The target is an MmcQ/YjbR family DNA-binding protein.

Target sequence: MSYEQVISKIVREEGVEHSTMMSTPCIRYKGQFMSMMFDRENALIIKVSADRVNELIAQGRGLEFNFTKKRFKEWVLIPLDYEADYESYIYEALEYAKTKA

Starting antibody Fv, heavy chain (HC) and light chain (LC): VH: QVQLVQSGAEVKKPGSSVKVSCKASGGSFRGGLFSWVRQAPGQGLEYLGWINPYYNAAKYNEKFKGRVTITADKSTSTAYMELSSLRSEDTAVYYCARNIPETKETGKEEFYWGQGTMVTVSS VL: DVVMTQSPLSLPVTLGQPASISCRSSQSLLDSKGNNNLYWFQQRPGQSPRRLIYKASNRDSGVPDRFSGSGSGTDFTLKISRVEAEDVGVYYCMQLVEEEWTFGQGTKLEIK

The predicted pose of the binder on its target:
């Protein structure tokens, strides 16, 4: 599923809402950032635990997010090459956001 | 179908360095990892390190203590491994490998090996 | 560091008989999604390694169905239901966790 297809579905989940992050459209769970497209790299950003970020990178599924001076340890890029799996990754972000709420 | 083609055999003197290339053809270069593994004559497989081809930072086996440098060139779909301060015990076949994670489309993880590059270190 | 231990290291087998190779990890190979990051490779004499099994139990394309992988967490097994002459070689388990790959020592399968 494309990002747009997934978000049209997932915003029906309790507590999930459209929002913005630095003027870019994103989704949040009860204020907790979940996911957005990072158009500069044609990749999805998801927020998951730092350990899960490291797993995804070591498995070759994710890329380090390092486009700011401050490293976001809980952000990982999922290349568009894995668009078929975007639904699964965005639901991972939802489950992680629920643990923070 | 991904194919990995490595550079040719090398004969080196102790104290010099060697740089082995691994060109990937077919498939996407963005996803997955390049990894380097060696095998001394009559011995098992020994991991050297890996790189995600999107950034120039790699992970290394601590045993090599900074003698190994792994890089990737996105424009040519090529990974490189350089081993410096060569010793006779570095004589081995050096393999590149590429793993590409499972997706819903493929339903499988892919794992490819290069043909190997013999590096002989002798005086 | 993760330690991968194979048993046996040498495996003489009569043609047509089953073979079993054990691989044990010093720590769990389950990722946070419940996948086992454990792989089996075959290396025939004079050849590059070839993947047989990925994610502990998934047979790679073109691998005969006489090969099977099982196990979870720390204990894994590769089985060959009926050994054939072409199965001669060295078998390696390998783990893939966040920092580095680790191979087992290898199991040399020979026809006796």
């Amino acid at each position: 599923m494309s990002y747009e297809q997934v978000i049209s579905k997932i915003v029906r989940e309790e507590g999930v809402e459209h929002s913005t992050m630095m003027s870019t459209p994103c989704i949040r769970y009860k204020g907790q950032f979940m996911s957005m497209m990072f158009d500069r790299e044609n990749a999805l950003i998801i927020k998951v635990s730092a350990d899960r970020v490291n797993e995804l990178i070591a498995q070759g599924r994710g890329l380090e997010f390092n486009f700011t001076k401050k490293r976001f340890k809980e952000w990982v890029l999922i290349p568009l090459d894995y668009e078929a799996d975007y639904e699964s990754y965005i639901y991972e972000a939802l489950e992680y956001a629920k643990t923070k709420a | 179908q991904v194919q990995l083609v490595q550079s040719g055999a090398e004969v080196k003197k102790p104290g010099s360095s060697v740089k082995v290339s691994c060109k990937a053809s077919g498939g996407s270069f963005r996803g997955g990892l390049f990894s380097w593994v060696r095998q001394a004559p009559g011995q098992g497989l020994e991991y050297l390190g890996w790189i995600n081809p999107y950034y120039n930072a790699a992970k290394y086996n601590e045993k090599f203590k900074g003698r190994v440098t792994i890089t990737a060139d996105k424009s040519t779909s090529t990974a490189y491994m350089e081993l410096s301060s060569l010793r006779s015990e570095d004589t081995a076949v050096y393999y590149c490998a590429r793993n590409i994670p499972e997706t819903k489309e493929t339903g499988k993880e892919e794992f490819y090996w290069g043909q190997g590059t013999m590096v002989t270190v002798s005086s | 560091d993760v330690v991968m231990t194979q048993s046996p290291l040498s495996l003489p087998v009569t043609l047509g008989q089953p073979a079993s190779i054990s691989c044990r990890s010093s720590q769990s190979l389950l990722d946070s999604k419940g996948n086992n990051n454990l792989y089996w490779f075959q290396q025939r004499p004079g050849q590059s390694p070839r993947r047989l099994i990925y994610k502990a139990s998934n047979r790679d394309s073109g691998v005969p169905d006489r090969f099977s992988g099982s196990g979870s967490g720390t204990d894994f097994t590769l089985k060959i239901s009926r050994v054939e002459a072409e199965d001669v070689g060295v078998y390696y388990c390998m783990q893939l966790v966040e920092e580095e790959w680790t191979f087992g020592q290898g199991t040399k399968l020979e026809i006796k």

All structures and effects on binding described here come from computational prediction, and none has been measured.

## Trial 1: HC Thr103Asn

HC Thr103Asn puts an amide in place of a small hydroxyl side chain in CDR-H3 (numbering is sequential along each chain). The starting design cannot be placed reliably on the target, so Thr103 has no assignable contacts. Computed binding goes down. The variant has no dependable placement either, leaving the loss unexplained, and the starting design remains the current lead.

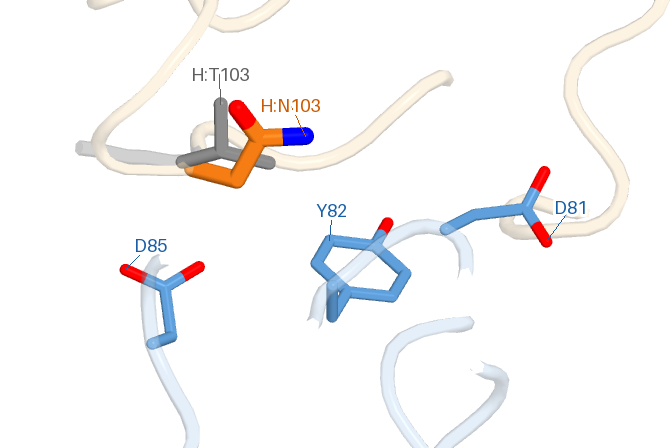
HC Thr103Asn, with the old side chain in gray, the new one in orange and target Asp81, Tyr82 and Asp85 in blue. Dashes in these pictures mark polar contacts in a single prediction; the description keeps to bonds found in a majority of the models.

## Trial 2: HC Gly31Lys

HC Gly31Lys adds a long, positively charged side chain to CDR-H1, where the glycine has no known partner. The variant is predicted to bind far more tightly and becomes the current lead. The Fv now adopts a defined position, with Lys31 resting against target Asp81 and Tyr82. Lysine probably suits this spot because its methylenes can lie along the aromatic ring while its charge complements the aspartate.

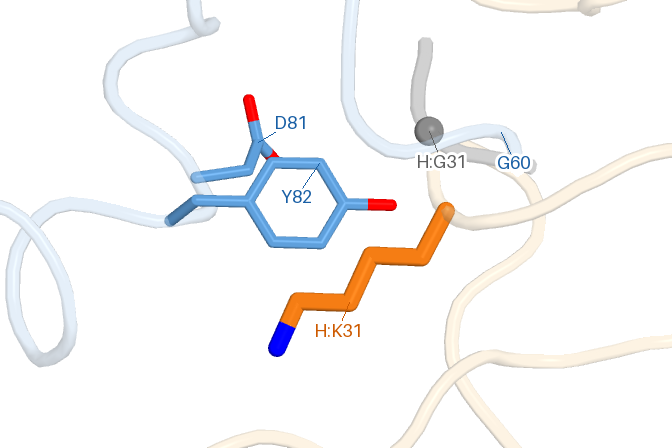
HC Gly31Lys, shown with target Gly60, Asp81 and Tyr82.

## Trial 3: HC Glu102Arg

HC Glu102Arg reverses the charge of a CDR-H3 residue whose backbone hydrogen-bonds to target Arg61. Predicted affinity decreases sharply, and the replacement is dropped. The complex no longer has a reliable arrangement. Although arginine could make the same backbone bond, its positive charge may be repelled by Arg61.

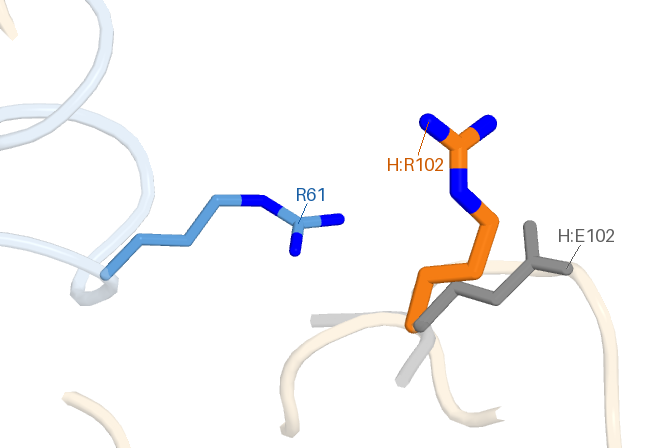
HC Glu102Arg laid onto the earlier design's pose, with target Arg61.

## Trial 4: HC Thr103Arg

In the current lead, HC Thr103 lies against target Tyr82, and Thr103Arg makes it long and cationic. The result is a large predicted loss, so threonine stays. The variant finds no settled position on the target. Arginine may be too bulky beside Tyr82, although the earlier loss with asparagine suggests that threonine's branched shape also matters.

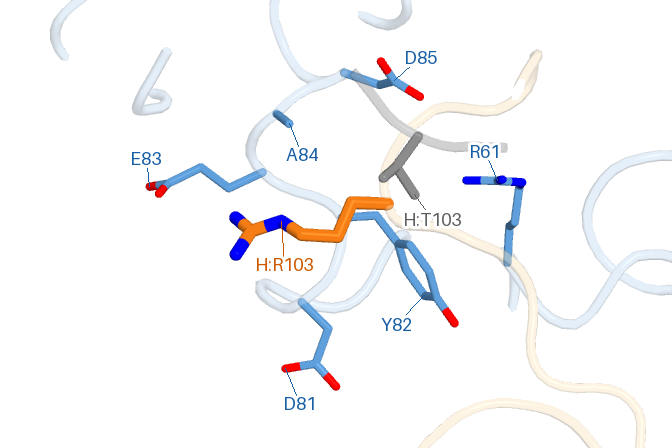
HC Thr103Arg, shown with target Arg61 and the stretch from Asp81 to Asp85.

## Trial 5: HC Lys31Phe

HC Lys31Phe substitutes an aromatic ring for the lysine that touches target Asp81 and Tyr82. This is predicted to diminish binding greatly, and the current lead stands. As with glycine here, the Fv cannot be placed with confidence. A rigid, nonpolar ring is presumably a poor neighbor for Asp81, whatever it might offer Tyr82.

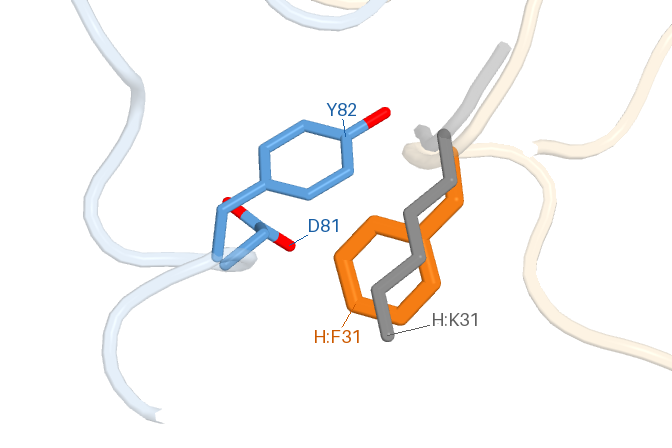
HC Lys31Phe overlaid on the earlier design's pose, with target Asp81 and Tyr82.

## Trial 6: LC Glu99Phe

LC Glu99Phe exchanges an acidic CDR-L3 residue, in contact with target Ala58, for a hydrophobic one. Computed binding is essentially unchanged, and the current lead keeps glutamate. The phenylalanine meets target Asn54 and Ile57 on the same helix. Such different side chains faring alike suggests that this position contributes little, or that one modest contact is traded for another.

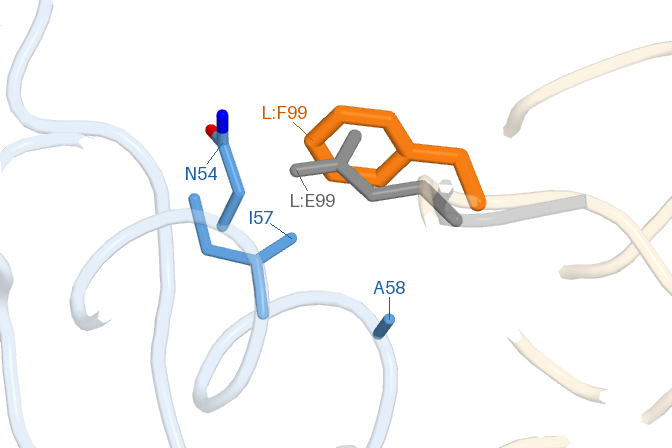
LC Glu99Phe, shown with target Asn54, Ile57 and Ala58.

## Trial 7: LC Lys33Tyr

LC Lys33Tyr removes a positive charge from CDR-L1, where the lysine touches both target Glu92 and the like-charged Arg52. The variant is predicted to bind much more weakly and is set aside. Tyrosine keeps both neighbors and hydrogen-bonds to Glu92, but HC Leu33 loses its contact with target Gln59. Lysine's flexibility and attraction to Glu92 may outweigh the cost of sitting near Arg52.

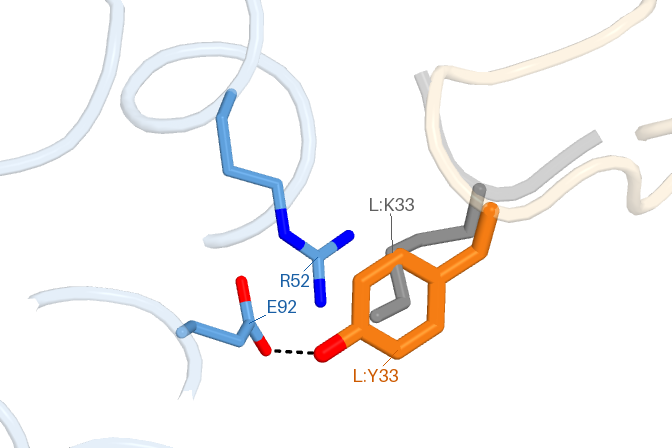
LC Lys33Tyr, shown with target Arg52 and Glu92.

## Trial 8: HC Lys31Asn

HC Lys31Asn places a short, neutral amide where lysine meets target Asp81 and Tyr82. Computed binding goes down steeply, so lysine is retained. Asn31 touches target Pro79 and Tyr82 and bonds to Tyr82 through its own backbone. However, it gives up Asp81, and the salt bridge from HC Arg30 to that aspartate disappears. With glycine and phenylalanine also faring poorly, this position seems to need lysine's reach and charge.

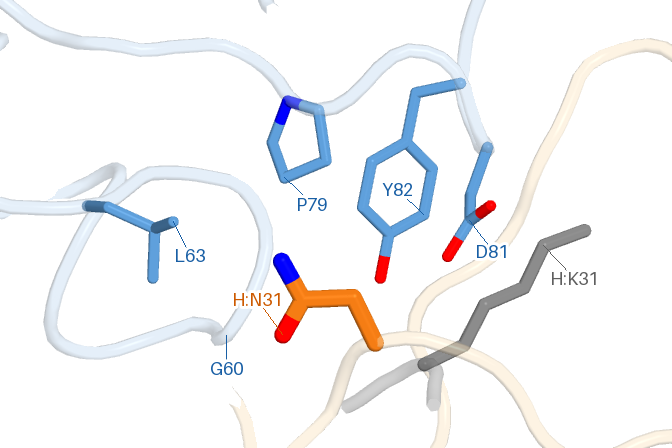
HC Lys31Asn, shown with target Gly60, Leu63, Pro79, Asp81 and Tyr82.

## Trial 9: HC Arg30Thr and LC Val97Leu

HC Arg30Thr shortens the CDR-H1 residue that forms a salt bridge with target Asp81, while LC Val97Leu enlarges a CDR-L3 residue with no consistent target contact. Together they give a predicted gain, and both enter the current lead. Thr30 hydrogen-bonds to Asp81, Leu97 grazes target Glu55 and Ala58, and LC Glu99 no longer touches Ala58. A compact polar contact or better filling beside the helix could be responsible, but neither replacement is tested alone.

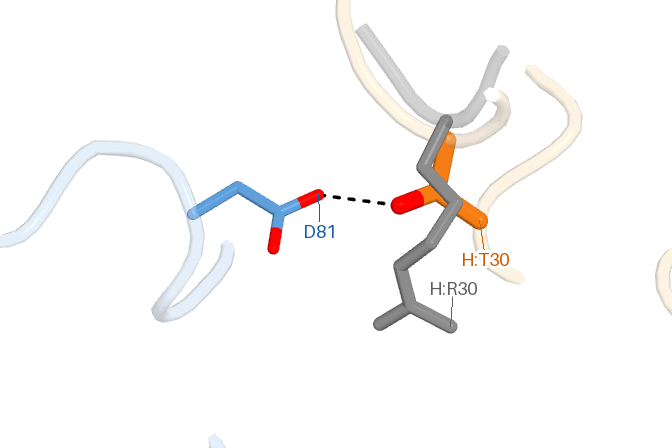
HC Arg30Thr, shown with target Asp81.

## Trial 10: HC Asn99His and HC Thr103Lys

HC Asn99His and HC Thr103Lys both fall in CDR-H3, where Asn99 hydrogen-bonds to the backbone of target Gln59 and Thr103 contacts target Tyr82. Predicted affinity decreases greatly, and neither is kept. His99 touches Gln59 without the hydrogen bond, and Lys103 leaves Tyr82, its backbone bonding to target Arg61. In CDR-H1, HC Thr30 loses its bond to target Asp81, while Lys31 and Gly32 let go of Tyr82. Disruption around that target loop probably explains the loss, though each replacement's share is unknown.

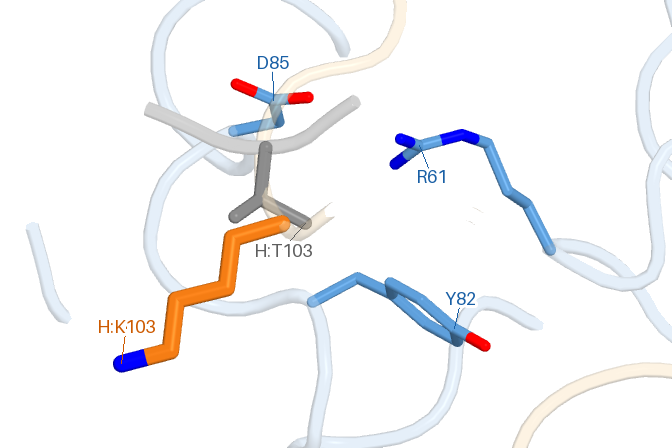
HC Thr103Lys, shown with target Arg61, Tyr82 and Asp85.

## Trial 11: LC Lys33Leu

LC Lys33Leu puts a branched hydrocarbon in place of the lysine, which now rests against target Arg52. A large predicted loss follows, leaving the current lead as it is. The Fv shifts, and LC Leu33 sits among target Met22, Phe38, Phe65 and Phe67, while HC Lys31 loses target Tyr82. As the tyrosine variant also suggests, an uncharged side chain seems ill suited to the original, charged surroundings.

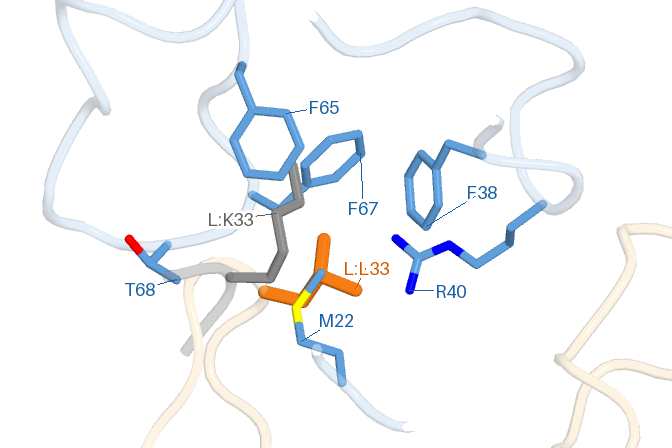
LC Lys33Leu, with the old binder laid onto the new pose near target Met22, Phe38, Phe65 and Phe67.

## Trial 12: HC Asn52Ile

HC Asn52Ile makes a CDR-H2 residue that touches target Leu63 nonpolar. The variant is predicted to bind far more weakly and is not carried forward. The Fv moves, Ile52 has no lasting target contact, and HC Tyr54 also comes away from Leu63. Asparagine may support a loop shape that the branched isoleucine cannot maintain.

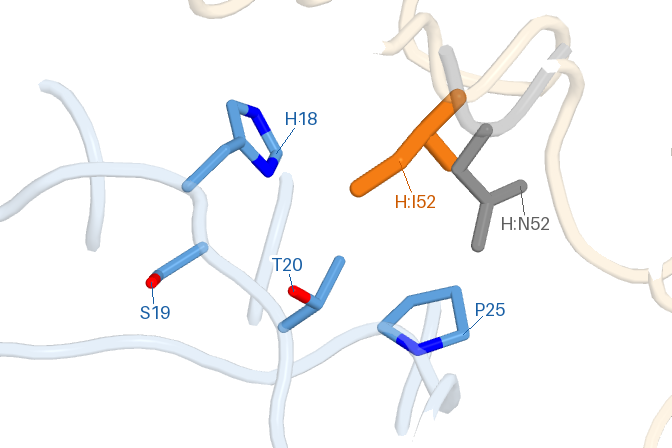
HC Asn52Ile, with the old binder laid onto the new pose near target His18, Ser19, Thr20 and Pro25.

## Trial 13: LC Asp31Arg

LC Asp31 in CDR-L1 lies against target Glu55, another acid, and Asp31Arg reverses its charge. Computed binding goes down sharply, so aspartate stays. No trustworthy complex emerges, and contacts therefore cannot explain the result. Opposite charges ought to attract, but arginine may be too long here, or the aspartate may help organize its own loop.

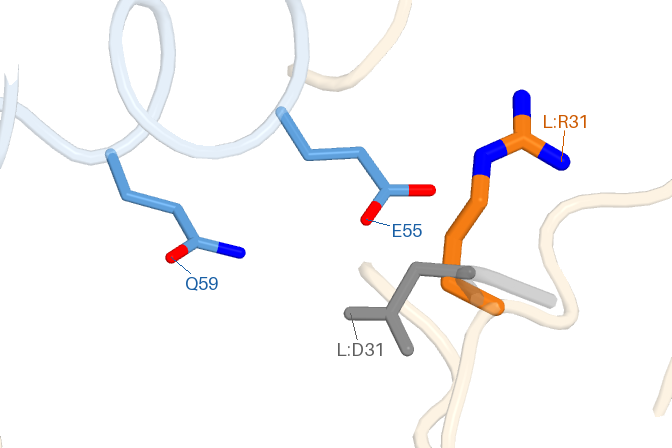
LC Asp31Arg laid onto the earlier design's pose, with target Glu55 and Gln59.

## Trial 14: LC Ser32Ile

LC Ser32Ile replaces a CDR-L1 serine that hydrogen-bonds to target Glu55 through both backbone and side chain. The replacement is predicted to diminish binding severely and is discarded. The Fv's position becomes uncertain. Isoleucine has no hydroxyl to offer the carboxylate, and its bulk could also keep the backbone out of reach.

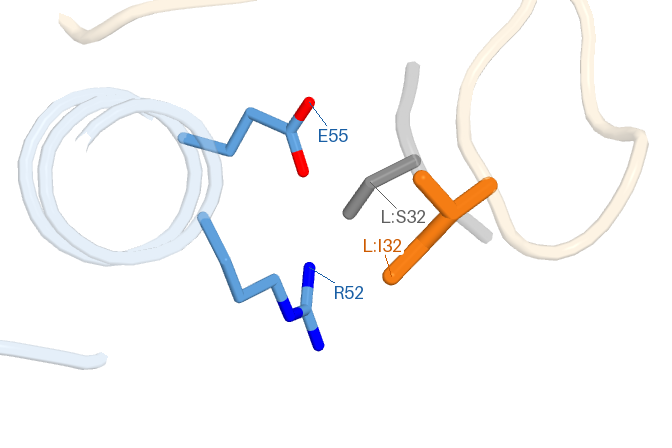
LC Ser32Ile overlaid on the earlier design's pose, with target Arg52 and Glu55.

## Trial 15: HC Tyr55Phe

HC Tyr55Phe removes the hydroxyl from a CDR-H2 ring that contacts target Leu63. Predicted affinity increases greatly, making this variant the current lead. Phe55 nestles among target Glu41, Ala43, Gly62, Leu63, Leu77 and Pro79. HC Ala57 now touches Leu63 in place of HC Asn52 and Tyr54, and Tyr54 hydrogen-bonds to the backbone of target Leu80. The likely reason is that the ring can enter a mostly nonpolar pocket without the cost of burying a hydroxyl.

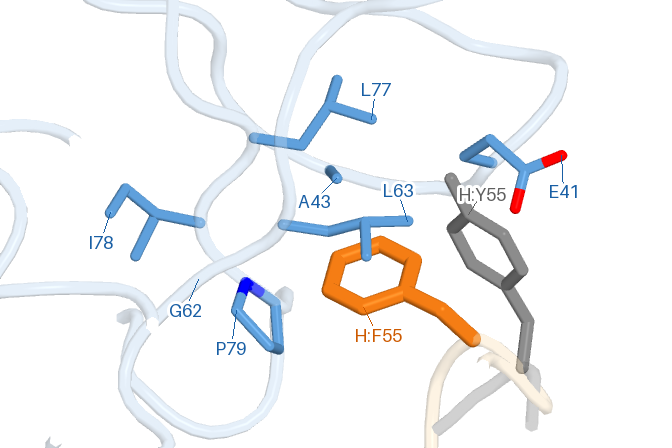
HC Tyr55Phe, shown with target Glu41, Ala43, Gly62, Leu63, Leu77, Ile78 and Pro79.

## Trial 16: HC Pro101Leu

HC Pro101Leu exchanges a rigid CDR-H3 proline, set against target Arg61 and Tyr82, for a more flexible residue. The variant is predicted to bind more weakly, so proline is kept. Leu101 contacts target Gln59, Gly60 and Arg61. The backbone of HC Thr103 bonds to Arg61, and HC Glu105 trades target Ala84 for a salt bridge with Arg52 and a hydrogen bond to Gln59. These polar links apparently fail to compensate for HC positions 101 and 103 both leaving Tyr82.

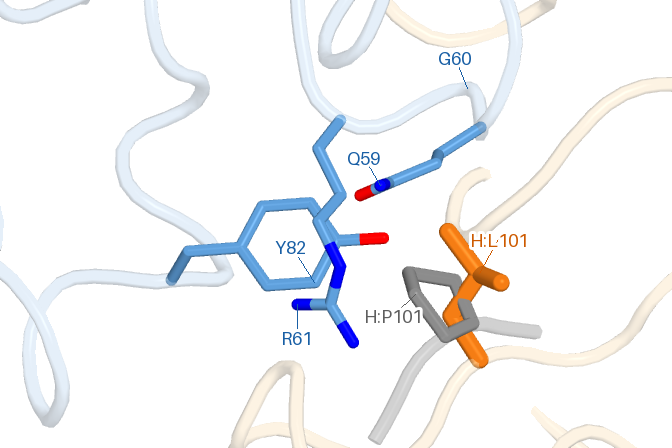
HC Pro101Leu, shown with target Gln59, Gly60, Arg61 and Tyr82.

## Overall best design

The best design is the trial 15 variant, which carries HC Arg30Thr, Gly31Lys and Tyr55Phe with LC Val97Leu. It is predicted to bind far more tightly than the starting design, through a confidently modelled interface.

Final sequence: VH: QVQLVQSGAEVKKPGSSVKVSCKASGGSFTKGLFSWVRQAPGQGLEYLGWINPYFNAAKYNEKFKGRVTITADKSTSTAYMELSSLRSEDTAVYYCARNIPETKETGKEEFYWGQGTMVTVSS VL: DVVMTQSPLSLPVTLGQPASISCRSSQSLLDSKGNNNLYWFQQRPGQSPRRLIYKASNRDSGVPDRFSGSGSGTDFTLKISRVEAEDVGVYYCMQLLEEEWTFGQGTKLEIK

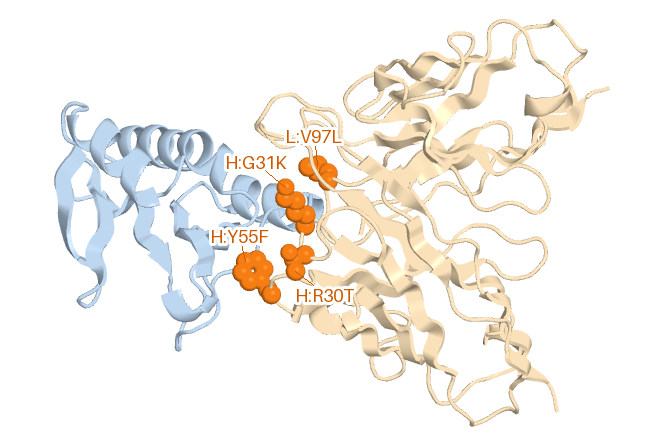
The whole final complex, with the target in pale blue, the binder in pale orange and side chains that differ from the start as orange spheres.

## What the target wants from a binder

The predictions favor a close heavy-chain fit around target Asp81 and Tyr82. Lysine is the best residue tried at HC 31, supported by hydrogen bonds from HC Thr30 and the HC Gly32 backbone, with compact HC Pro101 and Thr103 against the tyrosine. They also favor a nonpolar ring at HC 55, where phenylalanine occupies the pocket lined by target Ala43, Leu63, Leu77 and Pro79.

Elsewhere, the modelled interface prefers polar residues. HC Asn99 and the HC Glu102 backbone bond to target Gln59 and Arg61, respectively, the small LC Ser32 holds target Glu55, and LC Lys33 forms a salt bridge with target Glu92. LC 99 accepts either glutamate or phenylalanine.

The predictions argue against arginine at HC 102 or 103, hydrophobic replacements at HC 52, LC 32 or LC 33, and new contacts made at the expense of target Tyr82. Nearby like charges are not reason enough for a replacement: LC Asp31 and Lys33 each have such a neighbor, yet every alternative tried there sharply lowers computed binding.